The binder, a 116-residue nanobody, covered a largely helical surface of a peptidylprolyl isomerase from Candidatus Competibacteraceae. This surface combined exposed alanines and larger hydrophobic side chains with neighbouring histidines, glutamates and proline-containing loops.

Target sequence: MPITVNGVEITAAAIRAEMQHHPAPSREIAEYAAKLALVAKELLLQEANRLGIAGGDGEERIAKLIERELGNSEDKPGQPRAVSQYLAKLLGRATIDGIDLLDADASLAR

Starting binder sequence: QVQLQESGGGLVQPGGSLRLSCAASGDTSFIFTMGWYRQSPGKQRELVATIIRALSTDHVYSVKGRFTISRENAKNAWYLQMNSLKPEDTGVYYCHATSIFGHESWGQGTQVTVSS

A model of the two together, with the target as the first chain:
């Protein structure tokens, strides 16, 4: 069952490549961490594209997005909480299939 | 670039407790996984506990029930509470972070020694 973010597929190859960055007690946990990271990154990339943020690679575009949208916040820029809140906003507008975002602890406790 | 610094290690008797802290600095906005690893003499580094930031909630995994990883919102820090320590828990404990871009950072380690 493929993972899609607003219709854009997260490929099995991308997941396998990302897993090397998420050492974990089991392959299943590492795979889940990789899936979550790729979904988060895709949400941010899609928003950068929607807002016309150009130049550089995807990481650079995401950094520009965050500076633009959160850099003048009343709270301090760059705080992890601010980015998490921004991702939650993007998630609330997104259609995401092929992954369970709410129940990872239950699936891995076994 | 993210820099990580551990603190809280030391010498403790069996049955005792320690709380390790990891402070992150630099570009911490994109940290996605946070964890603790340990390395005993002659062994490979092994995962002890990790937090995966989900899009809506954190997912917390600990290999041993005696160890609990936590973080505070709005802080660039996470912690390892170690209870009921045993001599086999002796080793160097490292904090670790991975960004959503796949960039990994490691601390330099803090020694934990559990000895009579």
């Amino acid at each position: 069952m493929p993972i899609t973010v607003n219709g854009v597929e997260i490929t099995a190859a991308a997941i396998r490549a990302e897993m090397q960055h998420h050492p974990a007690p089991s392959r299943e946990i590492a795979e889940y961490a990789a899936k979550l990271a790729l979904v988060a990154k895709e949400l941010l990339l899609q928003e950068a594209n929607r807002l016309g943020i150009a130049g550089g690679d995807g990481e650079e575009r995401i950094a520009k997005l965050i500076e633009r949208e959160l850099g003048n916040s009343e709270d301090k820029p760059g705080q992890p909480r601010a980015v998490s809140q921004y991702l939650a906003k993007l998630l609330g507008r997104a259609t995401i299939d092929g992954i369970d975002l709410l129940d990872a602890d239950a699936s891995l406790a076994r | 670039q993210v820099q990580l610094q551990e603190s809280g290690g030391g010498l403790v008797q069996p049955g005792g407790s320690l709380r390790l802290s990891c402070a992150a600095s630099g570009d911490t906005s994109f940290i996605f996984t946070m964890g603790w690893y340990r390395q005993s003499p002659g062994k490979q580094r092994e995962l002890v506990a990790t937090i995966i930031r989900a899009l809506s909630t954190d997912h917390v995994y600990s290999v041993k029930g005696r160890f609990t990883i936590s973080r505070e919102n709005a802080k660039n820090a996470w912690y390892l509470q170690m209870n009921s320590l045993k001599p086999e828990d002796t080793g160097v404990y490292y904090c670790h972070a991975t960004s959503i871009f796949g960039h990994e950072s490691w601390g330099q380690g803090t020694q934990v020694t559990v000895s009579s």

All structures and binding effects described here were computed, and would need experiments to confirm them. Residues were numbered sequentially along each chain, without an antibody scheme. Each step mutated the best binder so far, called the reference.

In step 1, what p.Phe30Tyr and p.Phe101Tyr did was sharply reduce predicted binding. Binder Phe30 had rested on target Ile62 and Ile66, and Phe101 on target Lys41, Glu59 and Ile62. Burying hydroxyls on this largely hydrophobic patch may have been costly, but the variant could not be placed reliably, so its contacts were unknown.

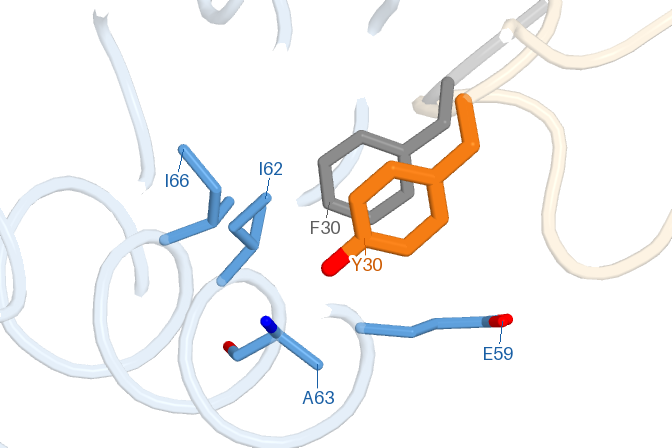
Binder p.Phe30Tyr overlaid on the reference pose, with the old side chain gray, the new one orange, and target Glu59, Ile62 and Ile66 blue. Each close-up shows one of several predicted models, with close polar atoms joined by dashes; only those that persist from model to model count as bonds in the text.

The step 2 variant, with p.Thr28His and p.Ile52Met, was built from the same reference and was predicted to be the weaker binder. Binder Thr28 had grazed target Gly78, whereas His28 found no lasting partner. Met52 kept the isoleucine's contact with target Ala33, but the binder shifted, possibly to accommodate the longer side chain.

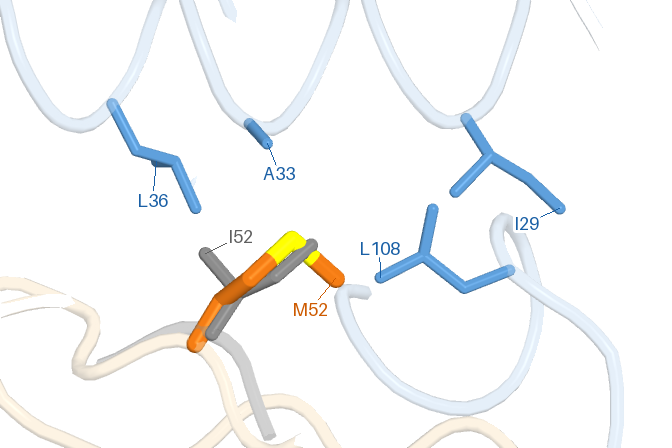
Binder p.Ile52Met with target Ile29, Ala33 and Leu36.

In step 3, p.Ser29Glu, p.Phe32Tyr and p.Gly102Tyr appeared detrimental to modelled binding. Glu29 formed a salt bridge with target Arg81, Tyr32 hydrogen-bonded to the target backbone at Leu36 and Ala37, and Tyr102 bonded to target Glu18. However, binder His59 and Thr98 lost their packing against target Tyr32 and His21, respectively, suggesting that the new polar contacts came at the expense of fit.

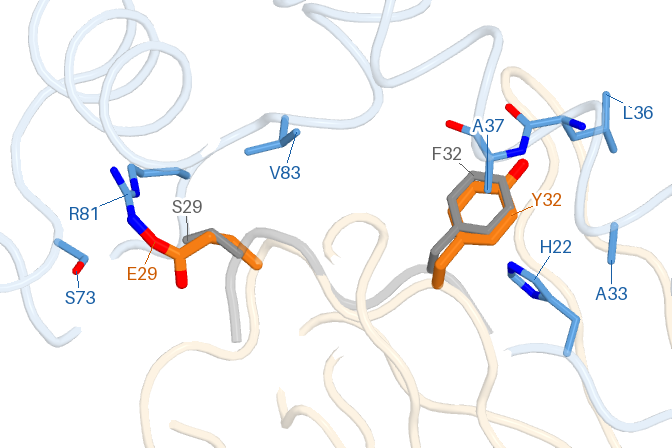
Binder p.Phe32Tyr and p.Ser29Glu with target Leu36, Ala37, Arg81 and Val83.

In step 4, the variant with p.Phe32Asn, p.Ala54Gly and p.Gly102Ser seemed likely, by prediction, to bind more tightly, and became the reference. Asn32 stayed against target His22 and Ala37 but left Leu36, which binder position 54 still only brushed. Ser102 supplied a hydroxyl and hydrogen-bonded to target Glu18. Binder Ser29, Phe30 and Ile100 gained packing on target Val83, Leu44 and Ala37, respectively, although His103 packed less against target Glu59. Removing the bulky ring may have let the loops settle closer, but no mutation was isolated.

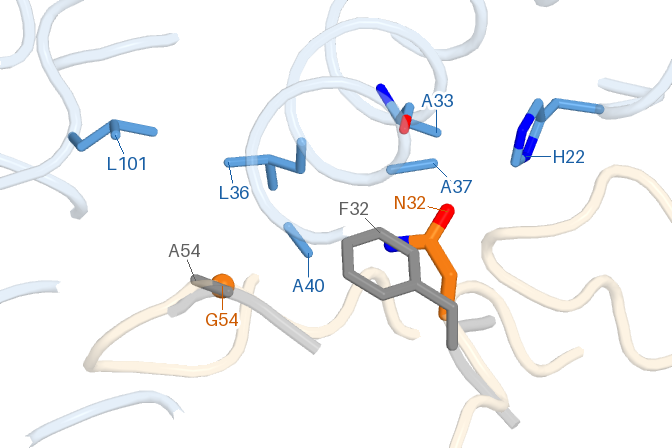
Binder p.Phe32Asn and p.Ala54Gly with target His22, Ala33, Leu36 and Ala37.

Carrying p.Ser99Thr and p.His103Lys in step 5, the binder was predicted to bind better, and both mutations were kept. Position 99 remained in marginal contact with target Glu18. Lys103 turned a hydrogen bond with target Glu59 into a salt bridge, plausibly helpful because lysine is more reliably charged than histidine. Binder Asn32 also gained a hydrogen bond to the target's Ala33 backbone, and His59 engaged target Asp105.

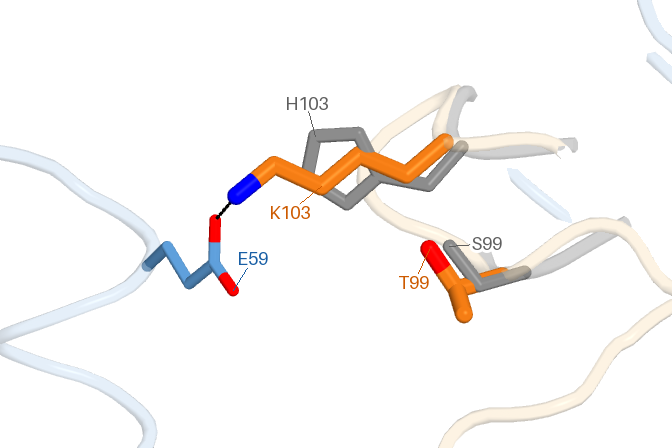
Binder p.His103Lys and p.Ser99Thr with target Glu59.

Step 6 assessed p.Phe30Tyr, p.Thr33Ser and p.Leu55Ile, and computed binding was about on par with the reference, which was retained. Tyr30 held target Ile62 and Ile66 but lost Leu44, while Ser33 preserved the hydrogen bond to target His22. Ile55 kept target Leu91 and exchanged Val39, Ala40 and Leu101 for Leu36. These conservative changes were either individually tolerated or offset one another.

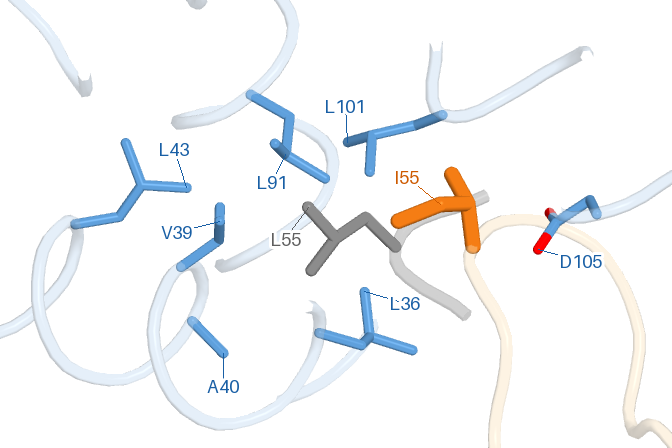
Binder p.Leu55Ile with target Leu36, Val39, Ala40, Leu91 and Leu101.

In step 7, the effect of p.Thr99Val was to greatly reduce predicted binding. Both side chains only skimmed target Glu18, so direct contacts did not explain the loss. Binder Asn32 disengaged from target His22 and Ala33, and Phe101 from target Lys41. Because valine resembles threonine in shape, the missing hydroxyl may have supported the loop's conformation.

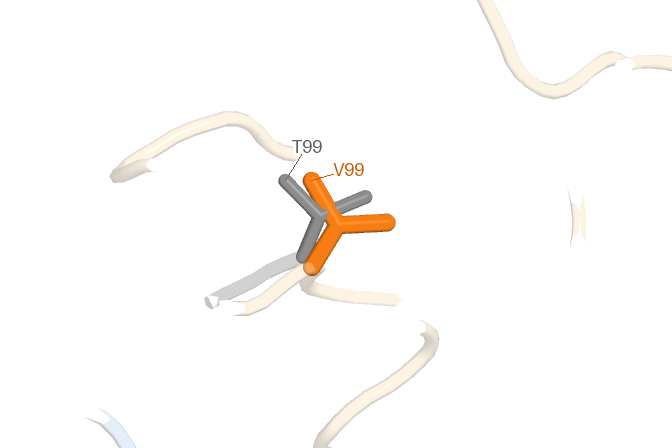
Binder p.Thr99Val, with no target residue near enough to be drawn.

The step 8 variant added p.Phe30Leu, p.Thr98Ile and p.Ile100Lys to the reference and was modelled as a far weaker binder. It yielded no dependable pose, leaving the cause uncertain. The mutations removed a ring from target Leu44, Ile62 and Ile66, replaced a threonine bonded to the target's His21 backbone, and put a positive charge where isoleucine had met target Ala37 and Lys41.

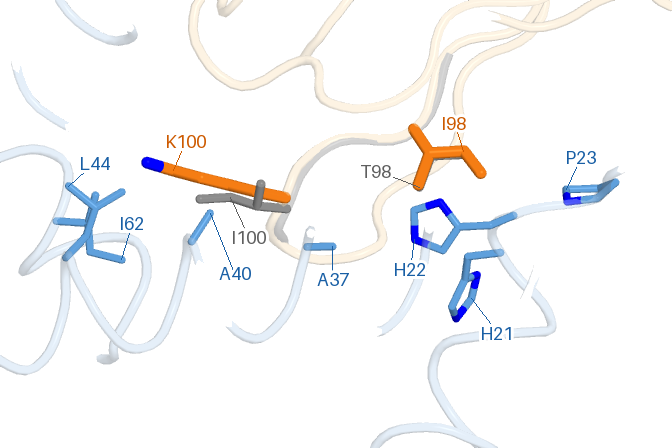
Binder p.Ile100Lys and p.Thr98Ile overlaid on the reference pose, with target His21, His22, Ala37 and Ala40.

In step 9, p.Thr98Gln appeared highly detrimental to computed binding. Gln98 still lay against target His21 and His22 but lost the hydrogen bond to the His21 backbone, and binder Asn32 and Arg53 also lost their bonds to the target backbone. Glutamine was probably too long to place its polar group where the threonine hydroxyl had been.

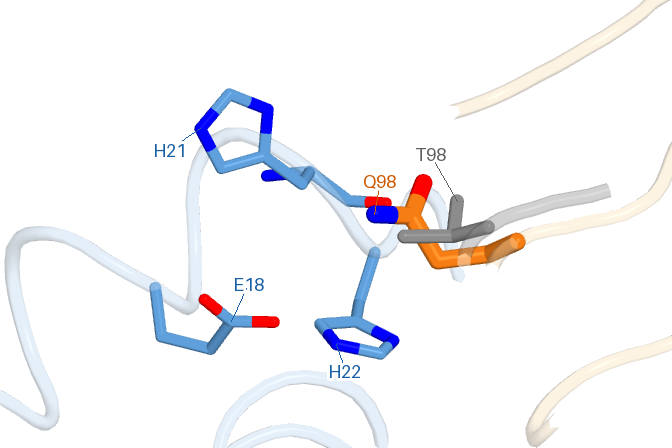
Binder p.Thr98Gln with target Glu18, His21 and His22.

Taken alone in step 10, p.Asn32Asp was expected to make the binder hold less tightly than the reference. Asn32 had touched target His22 and Ala37 and bonded to the Ala33 backbone. Asp32 lost these contacts and brought a negative charge near target Glu18. Repulsion and the loss of the amide's hydrogen-bond donor were both plausible causes.

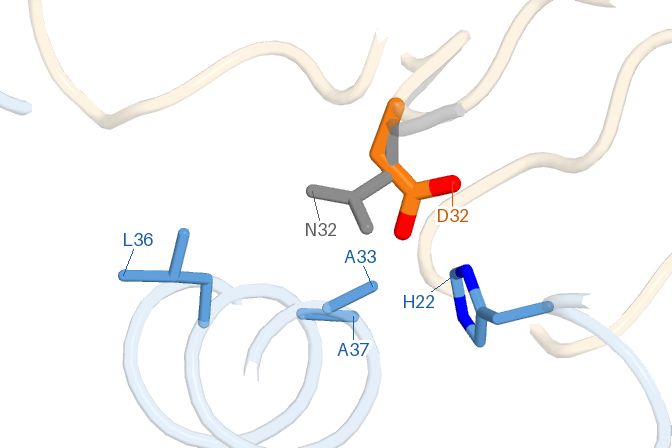
Binder p.Asn32Asp with target His22, Ala33 and Ala37.

With p.Arg53Met in step 11, the binder was predicted to bind better and became the new reference. Arg53 had hydrogen-bonded to target Ser84 and the Pro80 backbone, whereas Met53 made no persistent contact. Binder Ile100 gained packing on target Ala40, while His59 left target Asp105. The contacts did not readily explain the gain, though arginine's bonds may not have repaid the cost of taking its charge out of water.

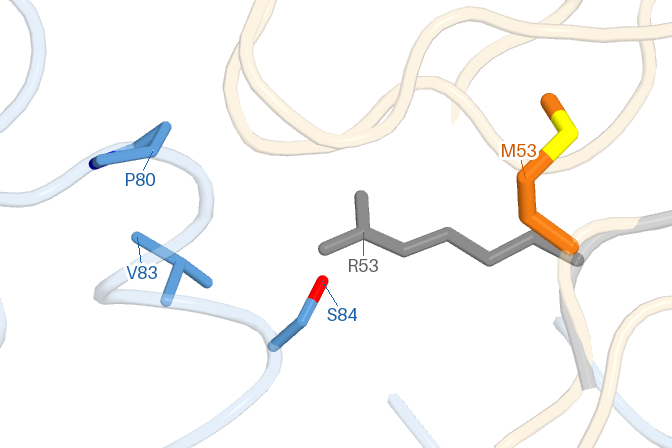
Binder p.Arg53Met with target Pro80, Val83 and Ser84.

Step 12 examined p.Thr98Asn, whose modelled binding was far weaker than that of the reference. Asn98 hydrogen-bonded to target Glu18 and His22 instead of the His21 backbone. Despite new contacts with target Pro23 and Pro80, the binder's CDR1 loop lost packing on target Leu44 and Val83. As with glutamine, an amide seemed unable to reproduce threonine's geometry.

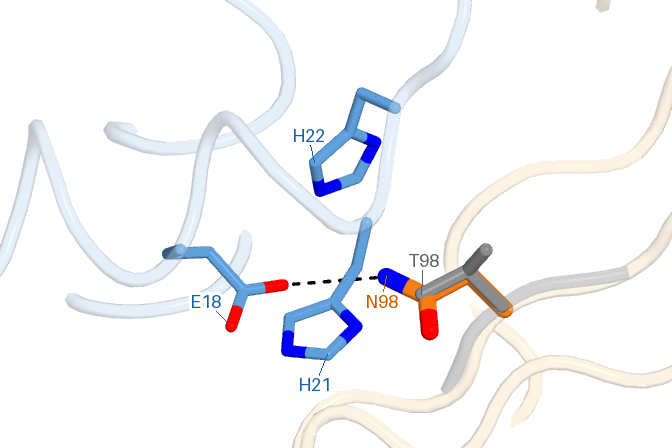
Binder p.Thr98Asn with target Glu18, His21 and His22.

In step 13, what p.Thr50Asp and p.His59Met did was cut predicted binding severely. Binder Thr50 had sat at the edge of target Pro23, Ala24 and Pro25, and His59 against target Tyr32 and Ala104. A carboxylate beside that nonpolar loop may have been unfavorable, but the variant's placement was too uncertain to show this.

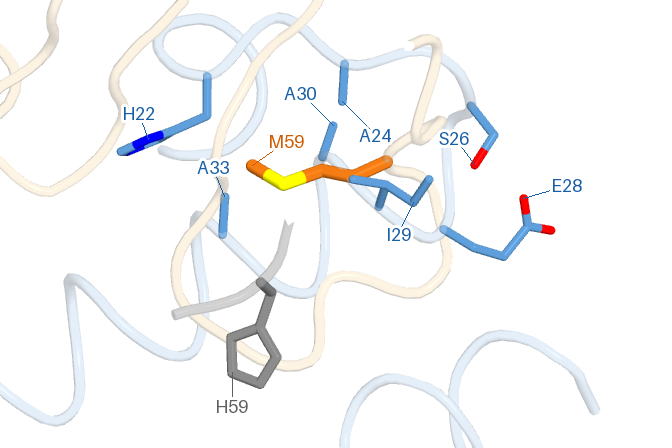
Binder p.His59Met overlaid on the reference pose, with target Glu28, Ile29 and Ala33.

The step 14 variant, built from the reference with p.Asn32Tyr and p.Ile100Phe, was computed to be much the weaker binder. Binder Tyr32 kept the bond to the target's Ala33 backbone and added packing on Ala33 and Leu36, while Phe100 traded target Lys41 for Leu87. Binder Ser29 and Phe30 lost target Val83, and Phe30 also lost target Leu44, suggesting that the added bulk displaced neighbouring contacts.

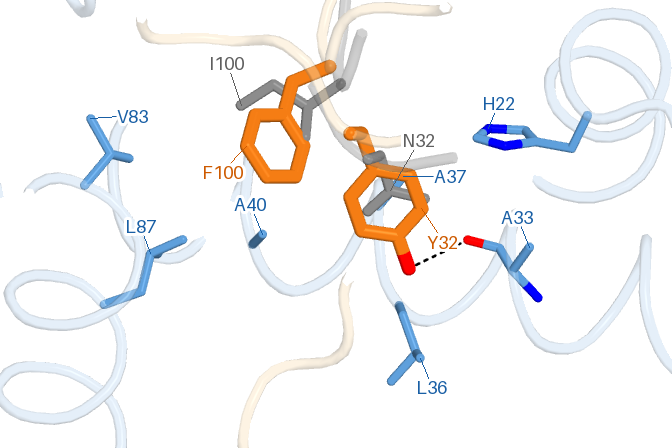
Binder p.Asn32Tyr and p.Ile100Phe with target Ala33, Leu36, Ala37, Ala40 and Leu87.

In step 15, p.Ser102Gln appeared very damaging to predicted binding. Gln102 still hydrogen-bonded to target Glu18 and lay against His21, but its backbone no longer bonded to that histidine, and binder Ile100 lost target Ala40. The longer side chain may have reached the glutamate only by moving the CDR3 loop.

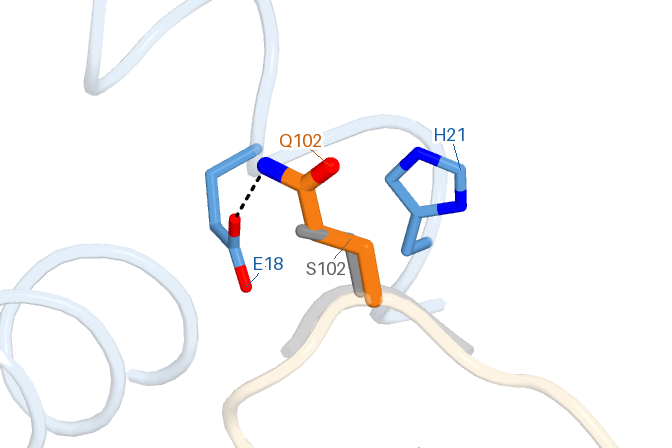
Binder p.Ser102Gln with target Glu18 and His21.

Taken together in step 16, p.Phe101Leu and p.Ser102Gly were expected to leave binding far looser than in the reference. Leu101 retained target Lys41 and Glu59 but not Ile62. Gly102 kept its backbone bond to target His21 but lost the packing there and the bond to Glu18. Binder Phe30, Asn32 and Ile100 also shed contacts, and either smaller residue could have been responsible.

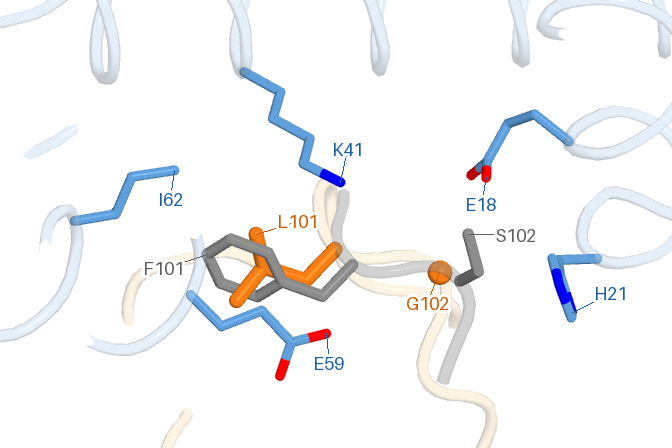
Binder p.Phe101Leu and p.Ser102Gly with target Glu18, His21, Lys41, Glu59 and Ile62.

Carrying p.Asn32Val in step 17, the binder was predicted to bind worse than the reference. Val32 touched target Leu36 in place of His22 and Ala37, and its nonpolar side chain could not bond to the Ala33 backbone. The surrounding loop apparently rearranged, losing target Leu44 and Val83 and bringing binder Asp27 near the like-charged target Glu59.

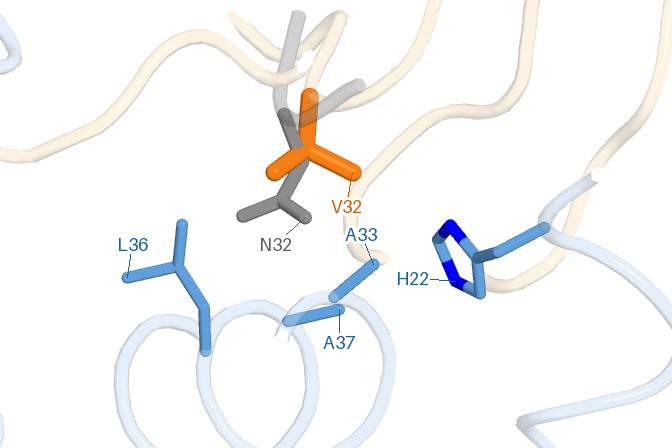
Binder p.Asn32Val with target His22, Ala33, Leu36 and Ala37.

The best design was the one from step 11, which carried p.Phe32Asn, p.Arg53Met, p.Ala54Gly, p.Ser99Thr, p.Gly102Ser and p.His103Lys. Its interface was modelled with confidence, and its predicted binding was far better than that of the starting binder.

Final binder sequence: QVQLQESGGGLVQPGGSLRLSCAASGDTSFINTMGWYRQSPGKQRELVATIIMGLSTDHVYSVKGRFTISRENAKNAWYLQMNSLKPEDTGVYYCHATTIFSKESWGQGTQVTVSS

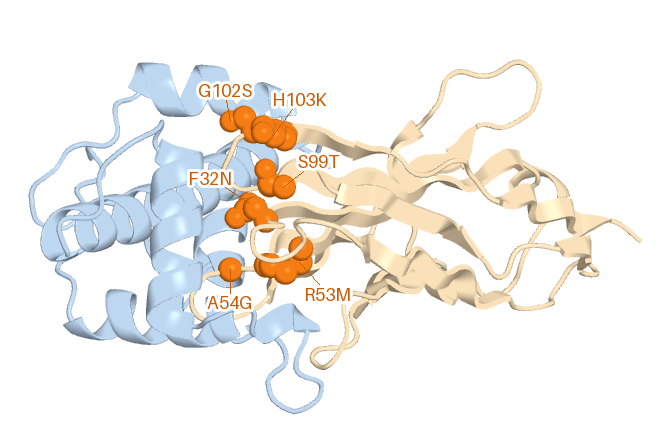
The final complex, with the target pale blue, the binder pale orange and the side chains that differ from the start as orange spheres.

Overall, the predictions favored compact polar side chains around target Glu18, His21 and His22. Single mutations supported binder Thr98, bonded to the target's His21 backbone, Ser102, bonded to target Glu18, and the neutral amide of Asn32, bonded to the target's Ala33 backbone. They also favored threonine over valine at binder position 99 and methionine over arginine at 53, although neither preferred residue made much contact.

Hydrophobic packing came from binder Phe30 and Phe101 around target Ile62, and from binder Leu55 and Ile100 around target Ala40, while Lys103 complemented target Glu59. These positions were varied only in combination, so their preferences were less certain, and tyrosine at 30 with isoleucine at 55 was tolerated in one variant. The predictions argued against aspartate or valine at binder position 32, amides at 98, longer side chains at 102 and, more tentatively, aromatic bulk at 32 and 100. Added hydrogen bonds brought no reliable benefit when the surrounding loops lost their fit.